# Fitting a nanobody to a DUF4440 protein from Thermosporothrix

The site on this DUF4440 domain-containing protein from Thermosporothrix mixes aromatic rings, methionines and leucines with aspartates, arginines and threonines, many of them on loops. A binder has to cover the greasy surface without stranding the polar groups, which lose their water when buried.

The target sequence, possibly one domain of the protein: MENVATIDEQAIRSLYQQLIDAWNNGDGQAYGAVFTEDASYVDVTGTNTQGRHAISASHQHMFQTFLKGSQLVATITSIRFLRPDVALLHVLGNTLLPGQTELAPDRATMETAIAVKEQGKWLFAALQNTRIMQMPPRQ

The starting nanobody: QVQLVESGGGLVQPRGSLRLSCAASGFDVGYGLMSWYRQAPGKEREMVSTINGGGGSTNYSDSVKGRFTISRDNAKNTVYLHMNSLKPEDTAVYYCNALTYQGNPWGQGTQVTVSS

This is the structural model for those sequences.
């Protein structure tokens, strides 16, 4: 079998699906649970939230306020194993806000994530979410 | 839904001062990376200054450092660019931009002209 990494790749894809499910359920505790205890989360605003507990709390707040009812739409575009127990991901993401039926280009993101395997379990150690920007055209 | 409206541009003498305003709606400026950009005729749009969400740390391009100050008033949901010691090379359309969870809006721009 030439794809031994398929089991780990499947686990990482499942981990990202748990992140999506937590977002779509508005569940900050479940969202934080996909991260390592000391994980670093950098959002589209450039704010770095340190640690699983803080990541959980900040997302619970957002799911109860300006992200309430939003749906995360994401596609993993690549998984690269840097080590057998360390993976680098790129994820193309967007959101549907309540009442919207189409994805807006100005909410599109390219996300970089580092997954690590700790005691047989994959978790995200770092995630940075980058907004894909369009500069207005010249006059 | 998310919008930015700039104001405060105009014609000014060298070494003069202006304050630009960027009024936001549809999101809280405290939950956004707020930026000023400028674009002179025939030039690429360039970053001037940023103010981060959360702690509000600021950054400036080298060409404006020490002369321009970005600030934020959360109660008015507005970001300002205080421009001092203006030079003819500061002549440009100035644009406000936000990176937020709700979107990545640009304002319409406000013209700043520093007489030569």

Residues are numbered sequentially along each chain, without an antibody numbering scheme. All structures and outcomes here were computed, with each verdict resting on a predicted interface score rather than an experiment.

In the starting model, the binder's CDR3 placed Tyr101 among the target's Trp23, Asp43, Val44, Thr45, Met62, Phe66 and Leu67, with a hydrogen bond to Asp43. CDR1 met target His61, Phe66 and Thr45, while the framework lay against Met135 and Pro136. This design was the first lead.

## Round 1

Leu33Lys with Asn104Val was inferior by the score. The binder's Leu33 had rested on target Thr45, and its Asn104 had grazed target Asp106, Arg131 and Met133. The variant could not be placed reliably. Valine cannot hydrogen bond through its side chain, which may have suited those charged neighbours poorly, but the new lysine could equally have been responsible.

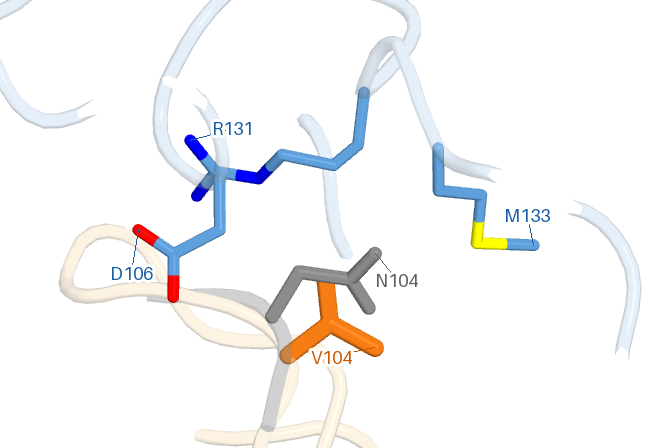
Asn104Val near target Asp106, Arg131 and Met133, with the old side chain gray, the new one orange and target residues blue. Throughout, dashed lines are the polar contacts of just the one model drawn; the text counts only contacts that most of the models share.

## Round 2

Pairing Tyr101Ala with Gly103Asp gave a far inferior score. Alanine removed the CDR3 ring that had touched target Trp23, Phe66 and their neighbours, along with its bond to Asp43. Aspartate added a charge where Gly103 had skimmed target Asp106, Arg107 and Arg131. Either could explain why no dependable pose emerged.

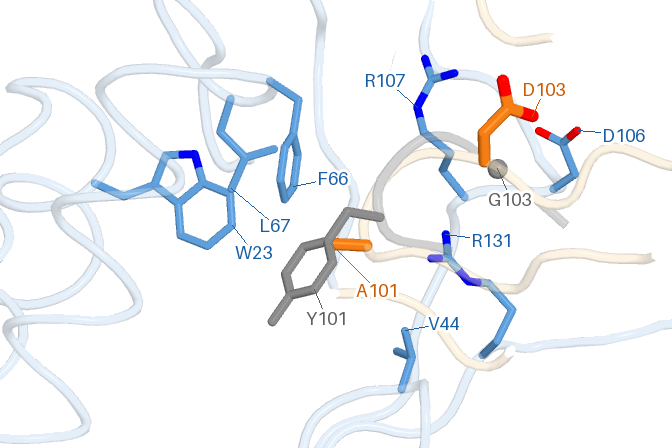
Tyr101Ala and Gly103Asp, with target Trp23, Phe66, Asp106 and Arg107.

## Round 3

Thr100Ile and Gly103Glu together were far inferior by the score. The binder's Thr100 had bonded to target Arg131 through its backbone, which isoleucine could in principle also do, yet the binding mode became uncertain. A second acid had now appeared at binder position 103 in an inferior design, perhaps because the loop needed glycine's flexibility or because target Asp106 repelled it.

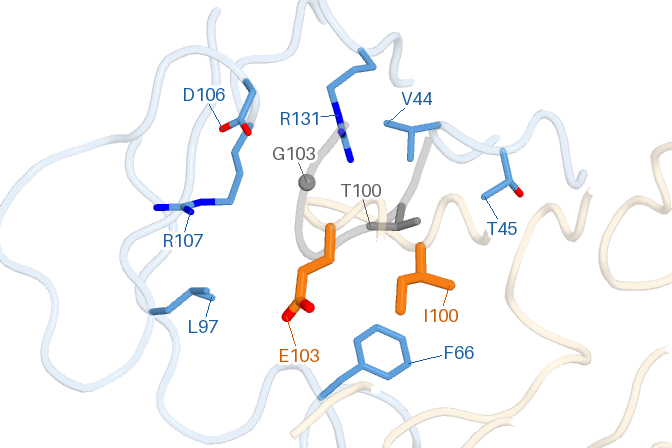
Thr100Ile and Gly103Glu, with target Asp106, Arg107 and Arg131.

## Round 4

The score made Tyr31Leu with Asn104His inferior to the current lead. In CDR1, Tyr31 had hydrogen bonded to target His61 and leaned on Phe66, and leucine offered neither a hydroxyl nor a ring. Histidine put a bulkier group near target Asp106 and Arg131. With no trustworthy pose, the two effects could not be separated.

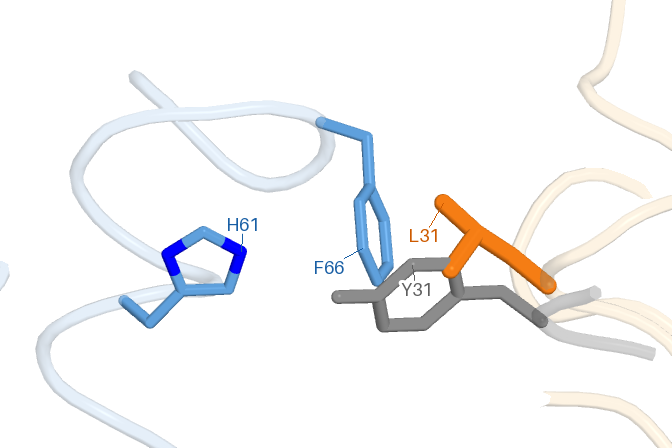
Tyr31Leu beside target His61 and Phe66.

## Round 5

Gly32Gln plus Asn97Asp proved far inferior by the score. The binder's Gly32 had only brushed target Thr45, and its Asn97 had only brushed Met133, yet the variant had no convincing placement. Such light contacts do not explain so large a loss, though crowding in CDR1 or an unpaired charge at the base of CDR3 might.

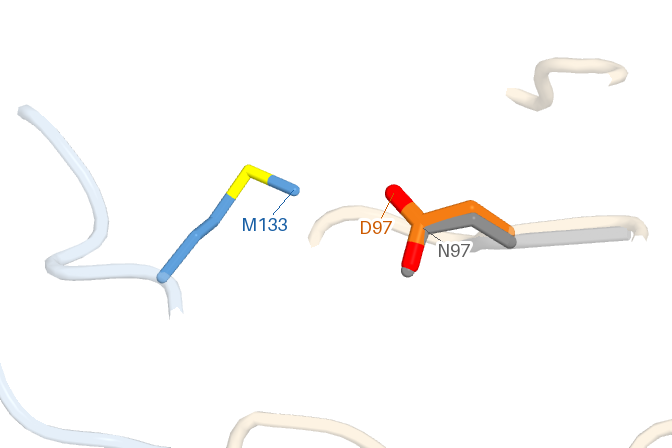
Asn97Asp near target Met133, with the variant laid onto the earlier design's pose.

## Round 6

Tyr31Trp combined with Tyr101Asn scored as inferior. Tryptophan kept an aromatic ring in CDR1 but lacked the hydroxyl of the tyrosine that had bonded to target His61. Asparagine was probably too short and polar to fill the space by target Met62, Phe66 and Leu67. The predicted pose was unreliable, and the starting design remained the current lead.

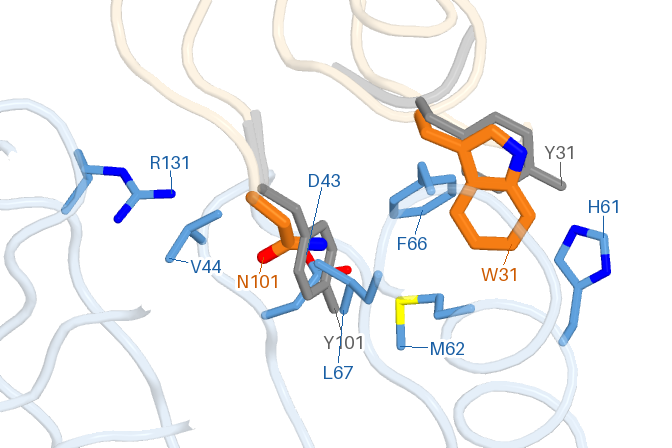
Tyr101Asn and Tyr31Trp, with target Asp43, His61, Met62 and Phe66.

## Round 7

Gln102Leu with Asn104Ser was far superior by the score. In CDR3, Leu102 kept glutamine's contact with target Phe66 and also reached Leu97, setting hydrocarbon against hydrocarbon. Where Asn104 had made only glancing contacts, Ser104 hydrogen bonded to target Arg131 and to both the side chain and backbone of Asp106. Its small size plausibly let the loop settle close enough for its own backbone to join in.

In CDR2, the binder's Gly53 also gained a backbone-to-backbone bond with target Thr45. Neither mutation could be credited alone, and both were carried forward in the new lead.

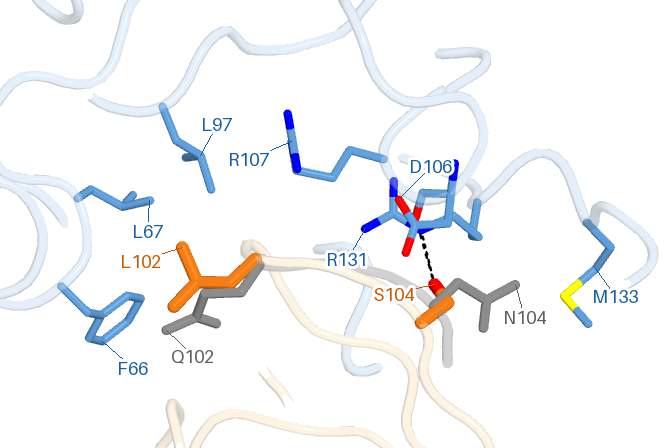
Asn104Ser and Gln102Leu, with target Phe66, Leu97, Asp106 and Arg131.

## Round 8

Against that lead, Tyr101Arg with Leu102Ala was far inferior by the score. Arginine might in principle pair with target Asp43, but it would bring a charge into the largely nonpolar surroundings of the binder's Tyr101. Alanine gave up most of the side chain that had covered target Phe66 and Leu97. No credible pose remained.

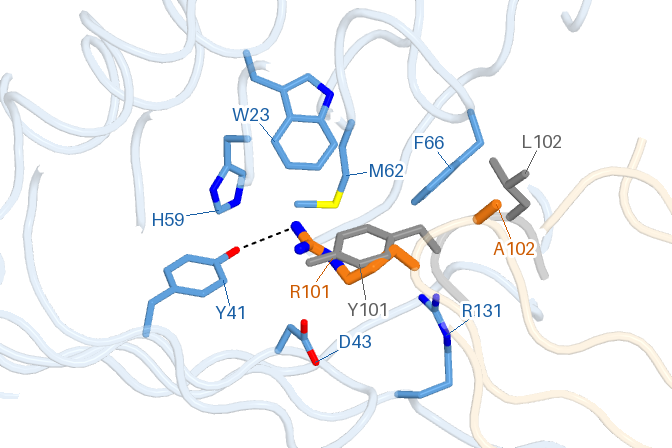
Tyr101Arg and Leu102Ala, with target Trp23, Asp43, Met62 and Phe66.

## Round 9

A far inferior score followed Val29Phe with Tyr101Ala. The binder's Val29 had no consistent target contact, whereas Tyr101 had many. Losing the tyrosine was therefore the simpler explanation for the uncertain pose, although phenylalanine could have disturbed CDR1.

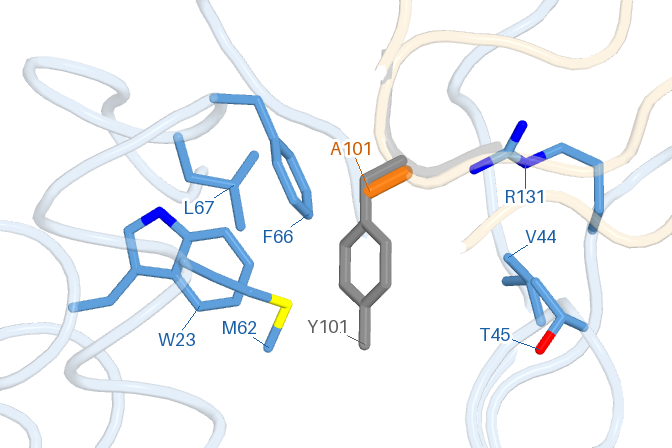
Tyr101Ala, with target Trp23, Met62, Phe66 and Leu67.

## Round 10

Gly32Leu and Tyr101Arg also came out far inferior by the score. Leucine added bulk to CDR1 close to target Thr45, and arginine again replaced the ring that had lain against target Met62, Phe66 and Leu67. The complex was poorly defined with this second partner too, suggesting that a charge could not stand in for aromatic packing.

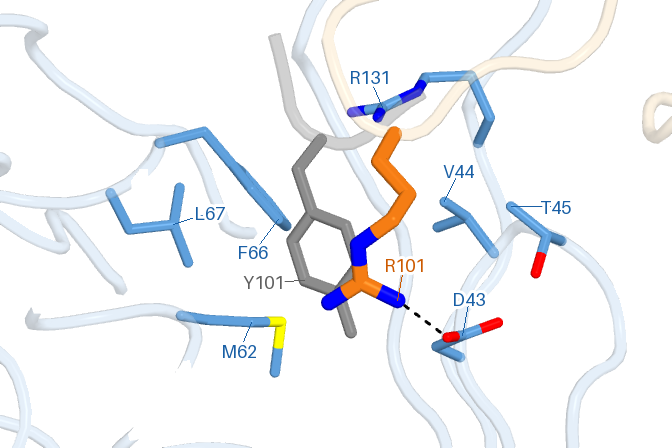
Tyr101Arg, with target Asp43, Met62, Phe66 and Leu67.

## Round 11

By the score, Leu33Ser with Tyr101Gly was far inferior. Serine shortened the binder side chain on target Thr45 and made it polar. Glycine removed the tyrosine's packing and its bond to target Asp43, and may have loosened CDR3 as well. The binder found no reliable position.

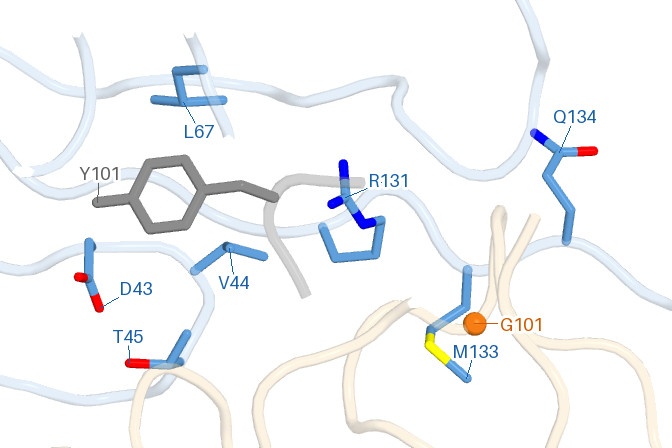
Tyr101Gly near target Asp43, Val44 and Leu67, with the variant laid onto the earlier design's pose.

## Round 12

Tyr101Phe with Ser104Gly ranked far inferior by the score. Each mutation removed a hydroxyl, one from the binder residue bonded to target Asp43 and one from the residue bonded to Asp106 and Arg131. Keeping the ring was not enough to preserve a dependable pose. This suggested that the polar contacts mattered, without showing which mattered more.

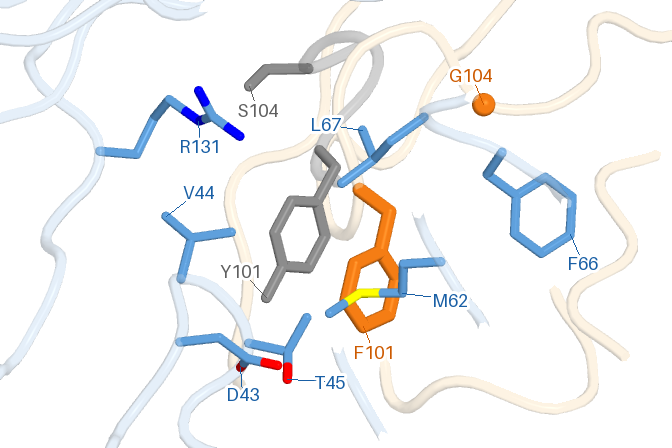
Tyr101Phe and Ser104Gly, with target Asp43, Phe66 and Arg131.

## Round 13

Gly32Ala with Leu99Ile was superior by the score. In CDR3, Ile99 retained leucine's packing on target Arg131 and Met133 and added Val44, perhaps because branching nearer the backbone fitted that surface better. In CDR1, Ala32 grazed target Thr45 just as glycine had. A methyl group thus seemed acceptable where glutamine and leucine had appeared in inferior pairs. Both mutations joined the current lead, their separate contributions unknown.

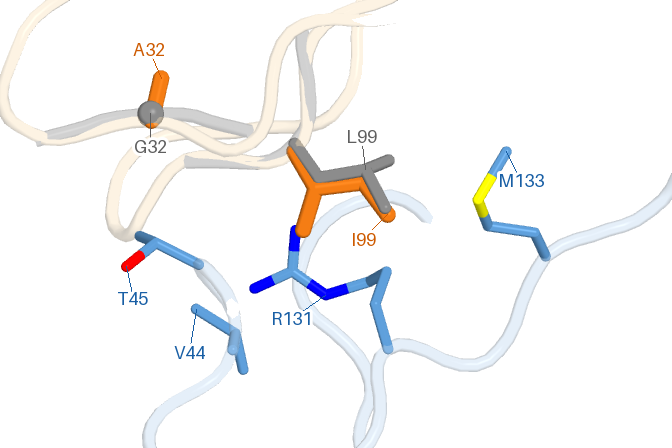
Leu99Ile and Gly32Ala, with target Val44, Thr45, Arg131 and Met133.

## Round 14

Leu33Ala with Tyr101Ala was far inferior by the score. The modelled binder moved to a different pose. Its Ala33 lightly touched target Gln71 and Val73 instead of Thr45, while its Ala101 lay on target Ala74 and Leu92, away from the residues that had surrounded the tyrosine. The shift was consistent with losing an anchor.

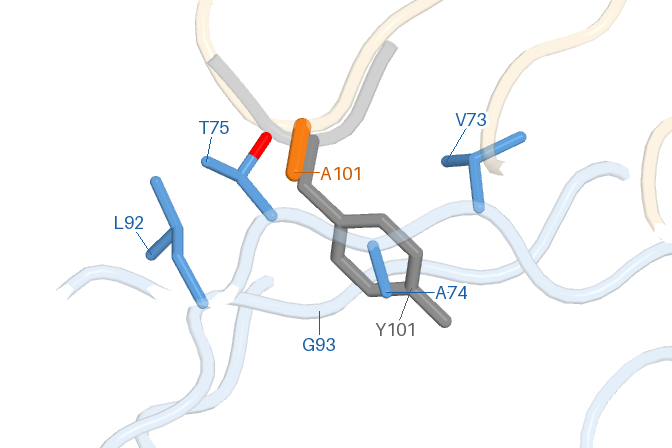
Tyr101Ala near target Val73, Ala74 and Leu92, with the old binder laid onto the new pose.

## Round 15

Gly30Asn with Leu33Ala earned a superior score, and both were kept. The binder's Ala33 still sat against target Thr45, and Asn30, like the glycine before it, had no lasting target contact. These contacts did not explain the gain. Since Leu33Ala was tolerated here, however, Tyr101Ala became the likelier cause of the previous round's loss.

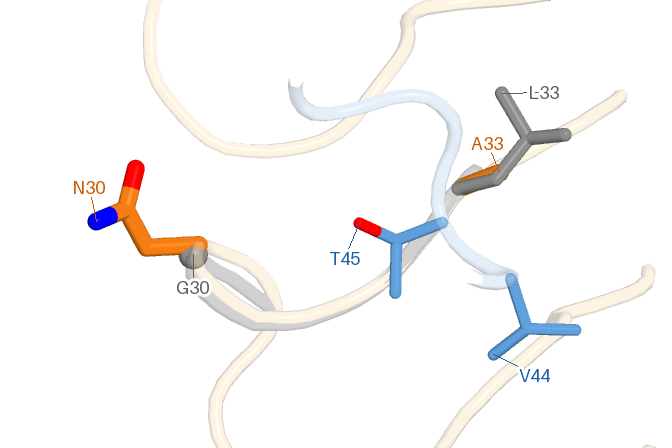
Leu33Ala and Gly30Asn, with target Val44 and Thr45.

## The final design and what this target favors

The last lead was the best overall, far superior to the start by the score and with a confidently predicted interface. It carried Gly30Asn, Gly32Ala, Leu33Ala, Leu99Ile, Gln102Leu and Asn104Ser.

Its sequence: QVQLVESGGGLVQPRGSLRLSCAASGFDVNYAAMSWYRQAPGKEREMVSTINGGGGSTNYSDSVKGRFTISRDNAKNTVYLHMNSLKPEDTAVYYCNAITYLGSPWGQGTQVTVSS

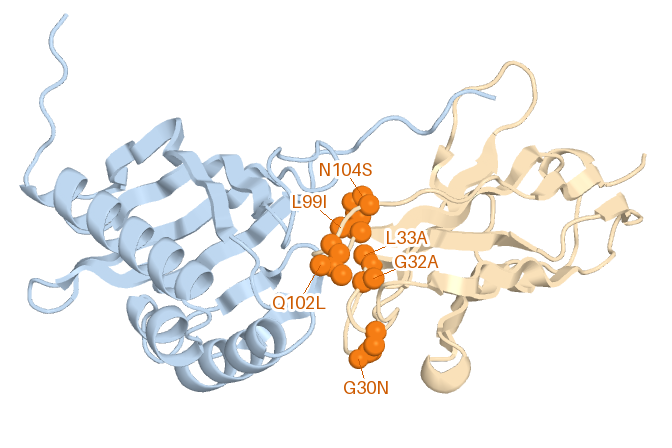
The final complex, with the target pale blue, the binder pale orange and side chains that differ from the start as orange spheres.

Mutations always came in pairs, so preferences at single positions remain inferences. Above all, the predictions favor tyrosine at binder position 101, with its ring among target Trp23, Met62, Phe66 and Leu67 and a hydrogen bond to Asp43. Every design that replaced it was inferior. Around it, they favor a branched hydrophobe at 99 against target Val44 and Arg131, leucine at 102 against target Leu97, and a small hydroxyl-bearing residue at 104 for target Asp106 and Arg131.

Further support in the model came from the binder's Tyr31 on target His61 and Phe66, and from backbone bonds linking its Gly53 to target Thr45 and Thr47 and its Thr100 to target Arg131. The framework's Tyr37, Arg45 and Trp106 covered target Met133 and Pro136.

Near target Thr45, the predictions favor small nonpolar side chains at binder positions 32 and 33. They argue, more tentatively, against replacing the binder's Tyr31, and against long side chains at 32, lysine at 33, acids at 97 or 103, and valine, histidine or glycine at 104.